# Reshaping a helical minibinder, swap by swap

The starting design was a 93-residue minibinder that laid two helices against UPF0248 protein HZB03_02475, from a Candidatus Woesearchaeota archaeon.

Target sequence: MQPIRELLSKIMWDPNENPELYSIFYLDRIKNKLAEVTFEDIISISENFMLITHDDEQVDIPLHRVREVRCEGKLIWQRPKSEMD

Starting binder: QSRAAERERREAEEDREDERELERRRRRRRRMMRAVKRAIKEFWRAFRAQFAKYMKKGMSEEEAERLREENDNIIAEFYHAAMRRIEEEERQQ

Folding the sequences together gives this model.
Amino acid sequence: MQPIRELLSKIMWDPNENPELYSIFYLDRIKNKLAEVTFEDIISISENFMLITHDDEQVDIPLHRVREVRCEGKLIWQRPKSEMD
Amino acid sequence: QSRAAERERREAEEDREDERELERRRRRRRRMMRAVKRAIKEFWRAFRAQFAKYMKKGMSEEEAERLREENDNIIAEFYHAAMRRIEEEERQQ
């Protein structure tokens, strides 16, 4: 399985990719449900974190909380259950 | 008798004025945030286009990682500075 950081780096930097087609879903531990992040919400991606905006606030999301990535609504990456703490 | 009703009217008017002022501040903040996000995207697109050109010319993976990190750091610093400025302007009103 491709590591999530490698996938996100490819989406953001490969000239053949269009980031606007992608959605990232992470576990919001306060609400205990998946939250969606689109390209417009992403400020930057580092080795272990994704800095996003939510309701005019910035949030650092650990990449290990990313559960799914979808392209045009189709699931293309999913975290295996064995890696879900 | 009528003094209590007049006092309540004045307080209600003050509350409505406060709500209108809060809404004006929210609208201004939203406009500023949209401009900040637009600037970040424009910067990243230009940086990404230049990055793609360097990749075609044989950039090493170490150089590629350094450039991606540079972009991320520049954008993060710009965003944080912009947010501090917006918050400071809101505090001074």

The binder's W44, F47, R48 and F51 on the first helix, and R68 and N71 on the second, gathered around target W13. Farther along the second helix, I75 and Y79 rested on a target strand at I43. Below, residues belong to the binder unless marked as the target's.

Every structure and change in binding described here was computed, and none was measured at the bench. Each mutant was compared with the reference, meaning the best design up to that point.

## I75S/M83K

On the second helix, I75 leaned on target I43, while M83 had no regular partner. The I75S/M83K swaps reduced predicted affinity, and the mutant could not be placed reliably on the target. Small, polar serine may have covered the strand poorly, though the lysine could share the blame.

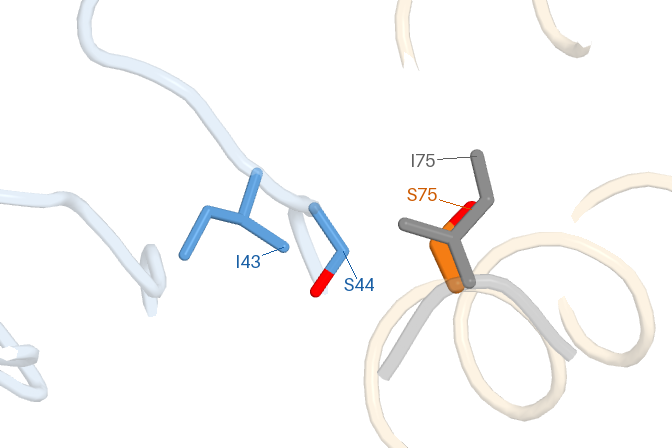
I75S overlaid on the earlier pose near target I43 and S44, with the old side chain gray, the new one orange and target residues blue. The close-ups each come from a single predicted structure, whose polar contacts are dashed; the description keeps to bonds found in a majority of the models.

## R68K/D72L

R68 lay against target W13, and D72 against target S44. The R68K/D72L mutant was predicted to bind far less strongly than the reference. No trustworthy pose emerged to show whether the shorter cation or the lost carboxylate mattered more.

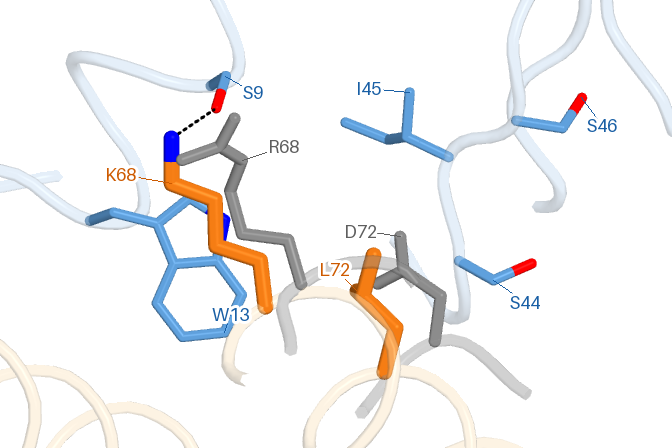
D72L and R68K beside target S9, W13 and S44.

## R30N/R68A

R30, on the first helix, only grazed target D56, while R68 flanked target W13. After R30N/R68A, modelled binding deteriorated sharply, and the arrangement of the complex became uncertain. Trimming arginine to a methyl group plausibly uncovered part of the tryptophan.

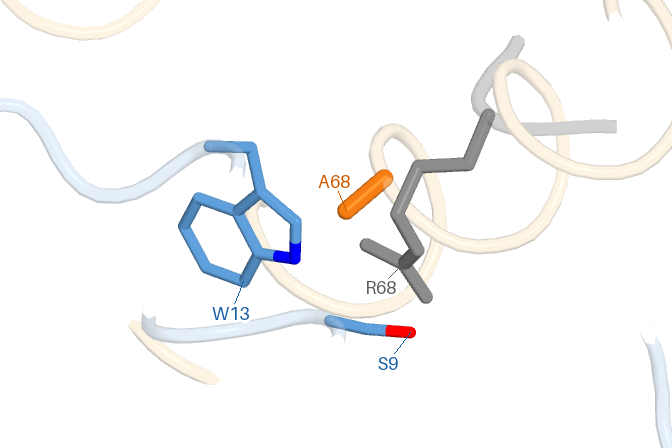
R68A with target S9 and W13.

## E65I/Y79F/H80F

E65 formed a salt bridge with target R5, Y79 touched target I43 and Q58, and H80 had no consistent contact. In the prediction, E65I/Y79F/H80F strongly disfavored complex formation. There was no dependable pose, but isoleucine cannot form a salt bridge, and all three swaps traded polar groups for hydrocarbon.

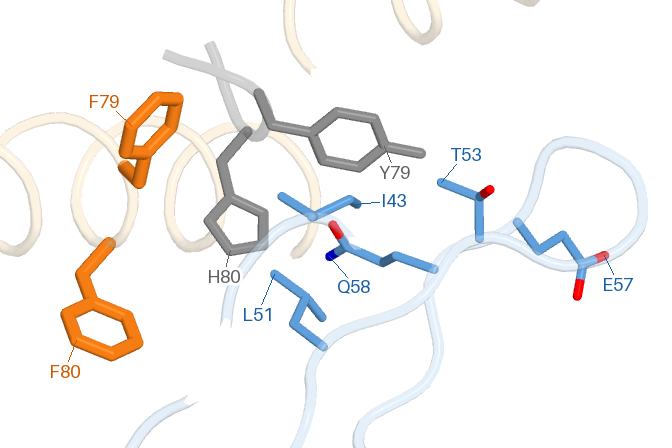
Y79F and H80F overlaid on the earlier pose, near target I43, L51 and Q58.

## R48Y/F51V

R48 hydrogen-bonded to the backbone of target M12, D14 and E17, and both it and F51 pressed on target W13. Checked in silico, R48Y/F51V looked like a major downgrade, with no settled binding mode. Tyrosine probably could not reproduce arginine's fan of hydrogen bond donors, and valine offered less packing surface.

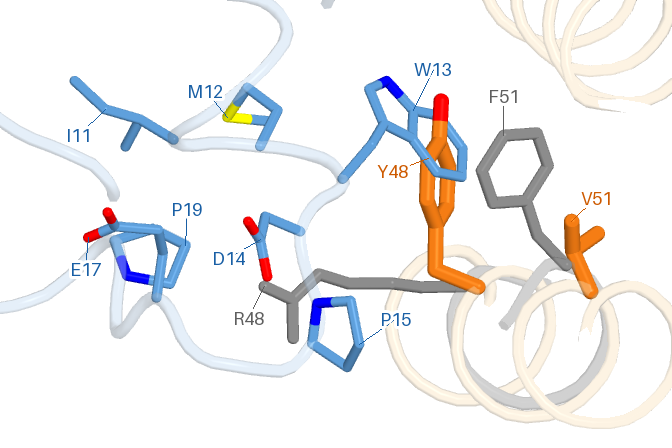
R48Y and F51V overlaid on the earlier pose, near target M12, W13, D14 and E17.

## A39R/W44K

On the first helix, A39 made no lasting contact, while W44 sat against target M12, W13 and P19. The A39R/W44K mutant was predicted to bind far more tightly and became the reference.

K44 still touched target M12 and W13 and added hydrogen bonds to the backbone of target I42 and I43. Nearby, F51 gained target D14 and P15, and M55 also reached that proline. Since R39 found no partner, lysine was the likelier contributor: its carbon chain can pack while its amine reaches backbone carbonyls.

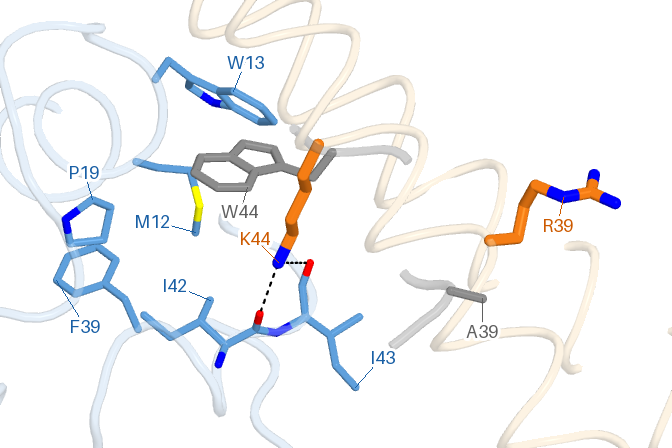
W44K and A39R with target M12, W13, P19, I42 and I43.

## R30H/Y79L

In the new reference, R30 had no stable contact, and Y79 spanned target I43, L51 and Q58. The R30H/Y79L swaps greatly reduced computed affinity. H30 just brushed target D56, and L79 kept both hydrophobic partners but lost target Q58. Leucine's short, branched shape may have fitted the strands poorly.

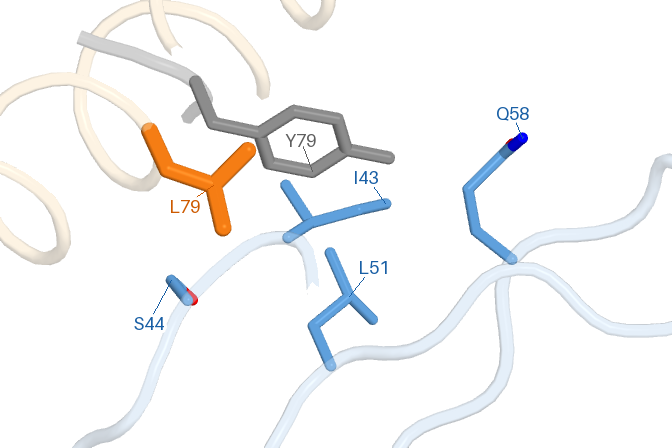
Y79L against target I43, L51 and Q58.

## R30H/R68K

Here the swap at the unengaged R30 came with one at R68, which now lay along target S9, K10 and W13 and formed a salt bridge with target D14. The R30H/R68K mutant was expected to bind less strongly than the reference.

H30 hydrogen-bonded to target D56, but K68 retained only target W13. Lysine preserved the charge, yet apparently could not replace the reach and flat face of arginine's guanidinium group.

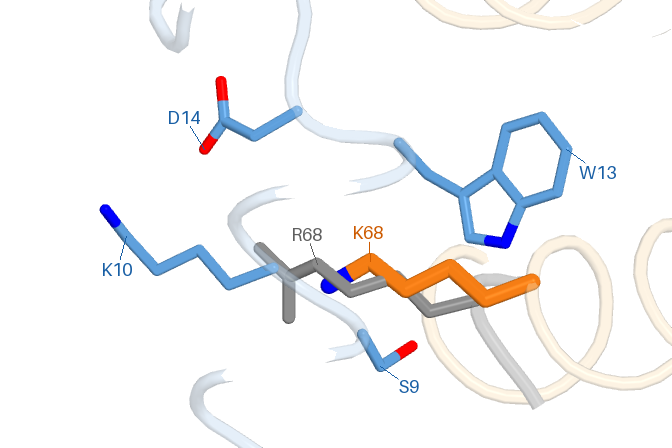
R68K among target S9, K10, W13 and D14.

## I40R/F47L/N71H

I40 skimmed target I43, while F47 and N71 bordered target W13. Predicted binding deteriorated after I40R/F47L/N71H.

L47 and H71 stayed on the tryptophan. R40 hydrogen-bonded to the backbone of target I42 and I43, while K44 lost its bond to the latter. The two cations may have competed for the same carbonyls.

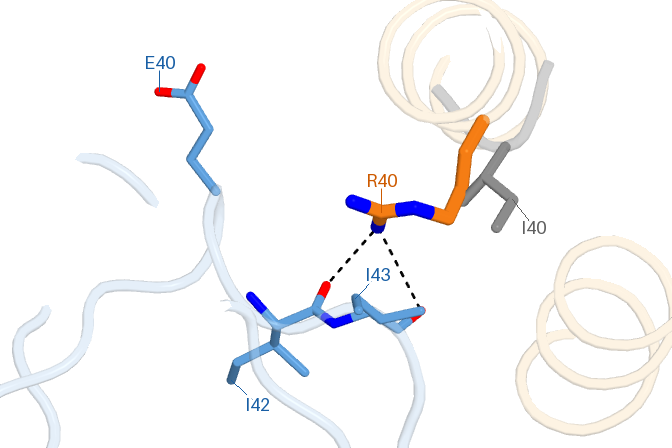
I40R near target E40, I42 and I43.

## R29K/N71A

R29 had no regular partner, and N71 touched target W13. As modelled, R29K/N71A left complex formation about unchanged, and the reference stayed. K29 remained unengaged, A71 still met the tryptophan, and F43 now met it too. Asparagine's amide therefore seemed dispensable.

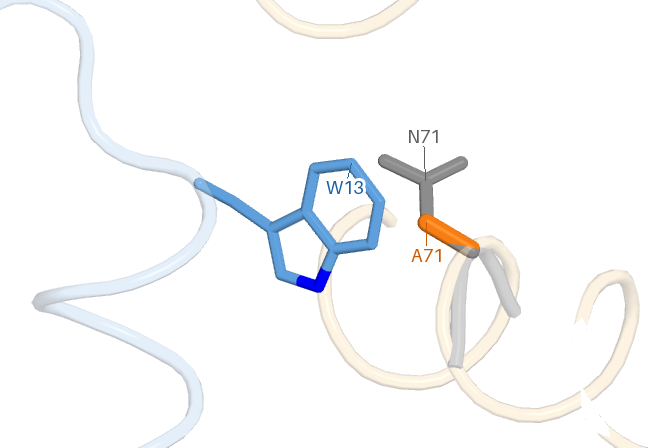
N71A next to target W13.

## R68K/E87N

R68 linked target S9, K10, W13 and D14, whereas E87 made no persistent contact. In silico, R68K/E87N looked like a large downgrade. N87 found no partner, and K68 again kept only target W13. That recurring loss pointed to arginine's packing and salt bridge as important.

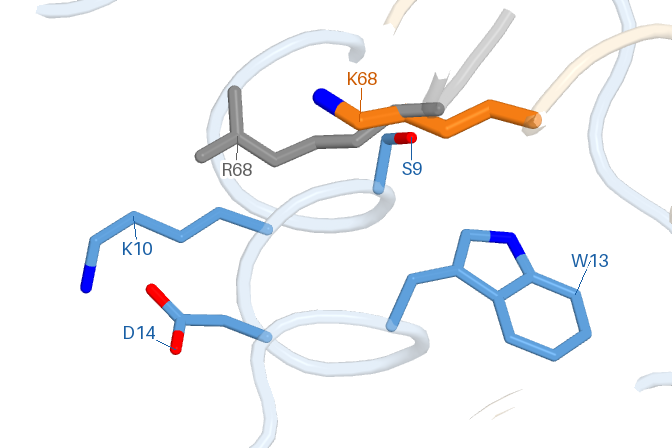
R68K with target S9, K10, W13 and D14.

## M55F/Y79M

M55 rested on P15 in a target loop, and Y79 on target I43, L51 and Q58. The M55F/Y79M mutant was predicted to bind more tightly and was carried forward as the reference.

F55 stayed on the proline, a ring that often stacks well with aromatics. M79 held target I43 and L51 but lost Q58, just as leucine had, so that loss alone could not explain the earlier result. The new ring, methionine's flexibility or both may have helped.

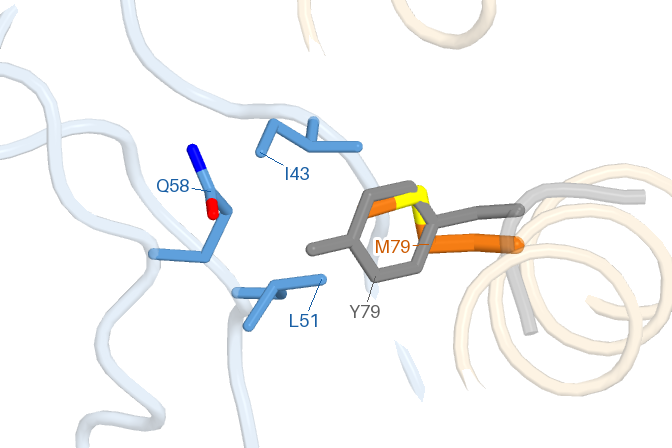
Y79M against target I43, L51 and Q58.

## F47W/D72T

F47 touched target W13. By now D72 formed a salt bridge with target R5, hydrogen-bonded to target S9 and W13, and lay on target I45. The F47W/D72T swaps steeply reduced predicted affinity.

W47 kept its partner, but T72 retained only target I45. Losing aspartate's polar network was a likely cause, although the larger ring at 47 may have added strain.

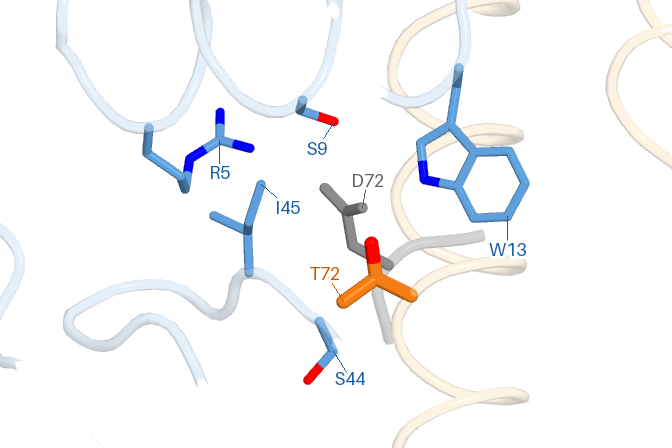
D72T among target R5, S9, W13 and I45.

## R68K/D72F

R68 and D72 both contacted target W13, and paired with the charges of target D14 and R5, respectively. The R68K/D72F mutant was computed to bind far less strongly than the reference. It had no reliable pose, perhaps because two neighboring polar anchors were disturbed together.

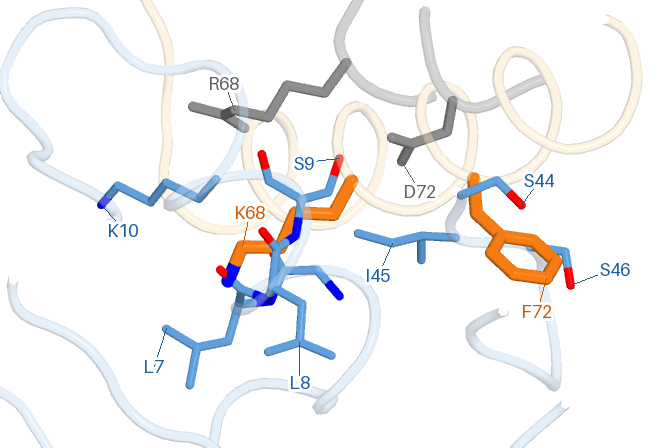
D72F and R68K overlaid on the earlier pose, near target S9, K10, S44 and I45.

## K37Y/N71L

K37 touched target I43 and hydrogen-bonded to target T53, while N71 adjoined target W13. Modelled binding worsened after K37Y/N71L.

Y37 spread over target I43, T53 and Q58, hydrogen-bonding to the last, and L71 kept the tryptophan. Elsewhere, F51 lost target D14 and R68 lost target S9, so the local gains may have cost some fit around target W13.

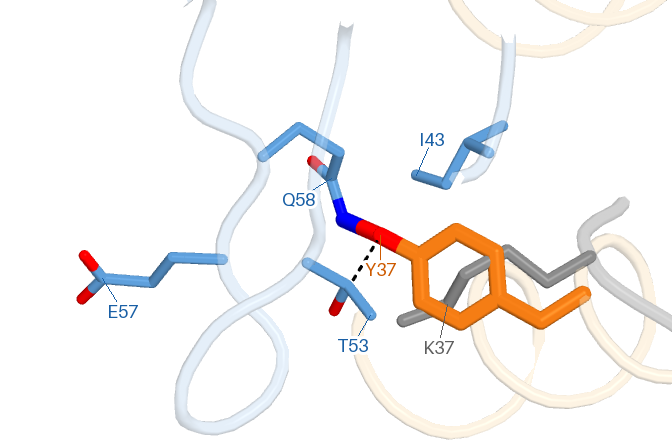
K37Y beside target I43, T53 and Q58.

## K44Y/D72L

K44 touched target M12 and W13 and bonded to the backbone of target I42 and I43. D72 engaged target R5, S9, W13 and I45. K44Y/D72L was predicted to disfavor complex formation heavily, and no credible pose resulted. Removing both the amine and the carboxylate probably dismantled central hydrogen bonds.

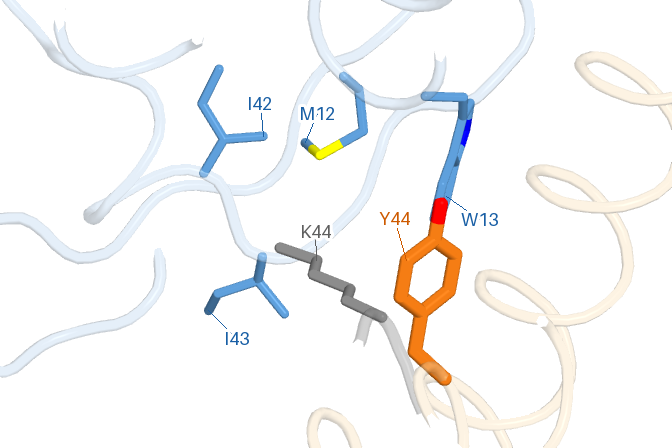
K44Y overlaid on the earlier pose, near target M12, W13, I42 and I43.

## R30H/F43M/E89A

Neither R30 and F43 on the first helix nor E89 on the second consistently touched the target. Checked computationally, R30H/F43M/E89A looked like an upgrade and became the reference.

H30 lay against target D56 and hydrogen-bonded to it, and R29 and M33 joined it there, while K37 let go of target I43 and T53. M43 and A89 stayed unengaged. The hold on this loop may have helped, but R30H had also appeared in two losing mutants, so its companions probably mattered.

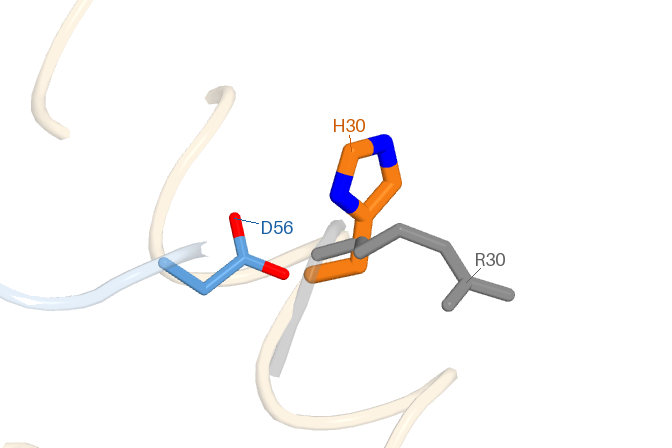
R30H beside target D56, with the old binder overlaid on the new pose.

## E62A/D72Y

E62 had no regular partner. D72 now nestled against target W13, S44 and I45, hydrogen-bonding to the tryptophan and the isoleucine's backbone. The E62A/D72Y mutant was predicted to bind less tightly than the reference.

Y72 kept that packing and hydrogen-bonded to target S9, W13 and S44, but no longer to target I45. K44 also lost target W13 and its bond to target I43, suggesting that the bulky ring had shifted the fit.

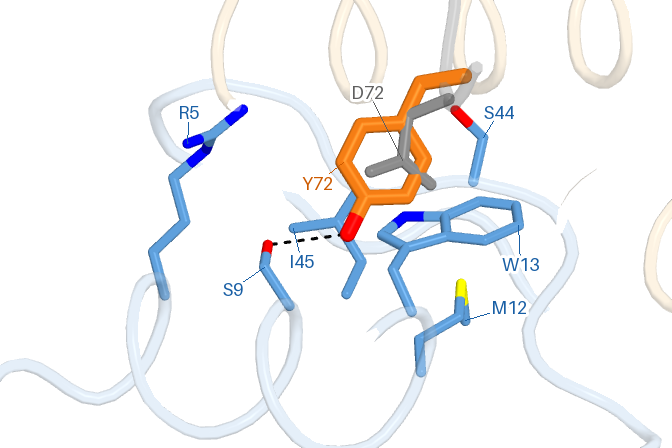
D72Y among target S9, W13, S44 and I45.

## R9Q/A46S/M79L

R9 and A46 lacked stable contacts, while M79 covered target I43 and L51. Computed binding deteriorated after R9Q/A46S/M79L.

L79 kept the same partners, so the local contacts did not explain the decline. Farther away, R29 and H30 lost their hydrogen bonds to target D56, hinting that the helices sat differently.

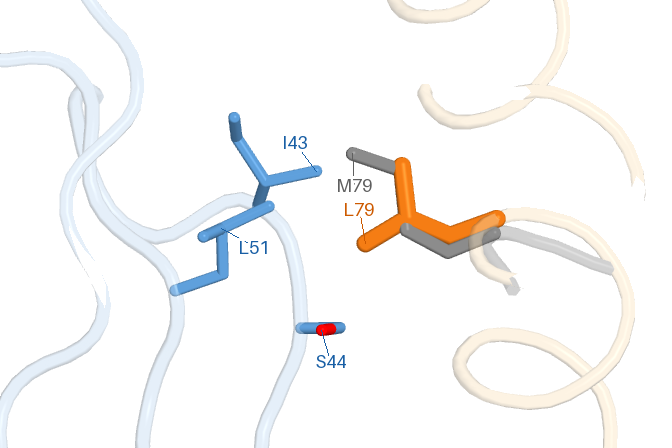
M79L near target I43 and L51, with the old binder overlaid on the new pose.

## The resulting design

The best design combined A39R/W44K, M55F/Y79M and R30H/F43M/E89A. It was predicted to bind far better than the start, with a confidently modelled interface.

Final binder: QSRAAERERREAEEDREDERELERRRRRRHRMMRAVKRRIKEMKRAFRAQFAKYFKKGMSEEEAERLREENDNIIAEFMHAAMRRIEEAERQQ

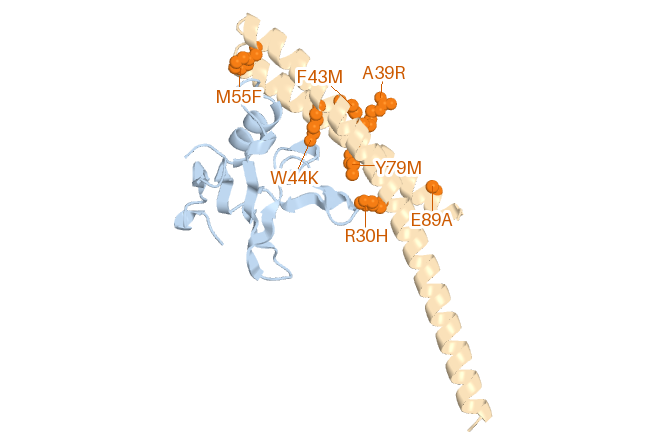
The whole final complex, with the target pale blue, the binder pale orange and side chains that differ from the start as orange spheres.

## What this target wants

The predictions favored enclosing target W13 with both hydrophobic and polar groups. Phenylalanines at 47 and 51 supplied packing, K44 and R48 reached the target's backbone, R68 paired with target D14, and compact D72 hydrogen-bonded to the tryptophan itself. Position 71 appeared to tolerate alanine.

Around that center, the favored design put an aromatic ring at 55 on target P15, a flexible methionine at 79 on target I43 and L51, and a hydrogen-bonding histidine at 30 by target D56. Because swaps always came in groups, these individual preferences remain inferences.

The predictions disfavored every mutant that replaced R48, R68 or D72, put leucine at 79, or added arginine at 40 beside K44. They also argued against bulk for its own sake: tyrosines at 37 and 72 made new contacts, but those mutants lost others around target W13 and were expected to bind more weakly.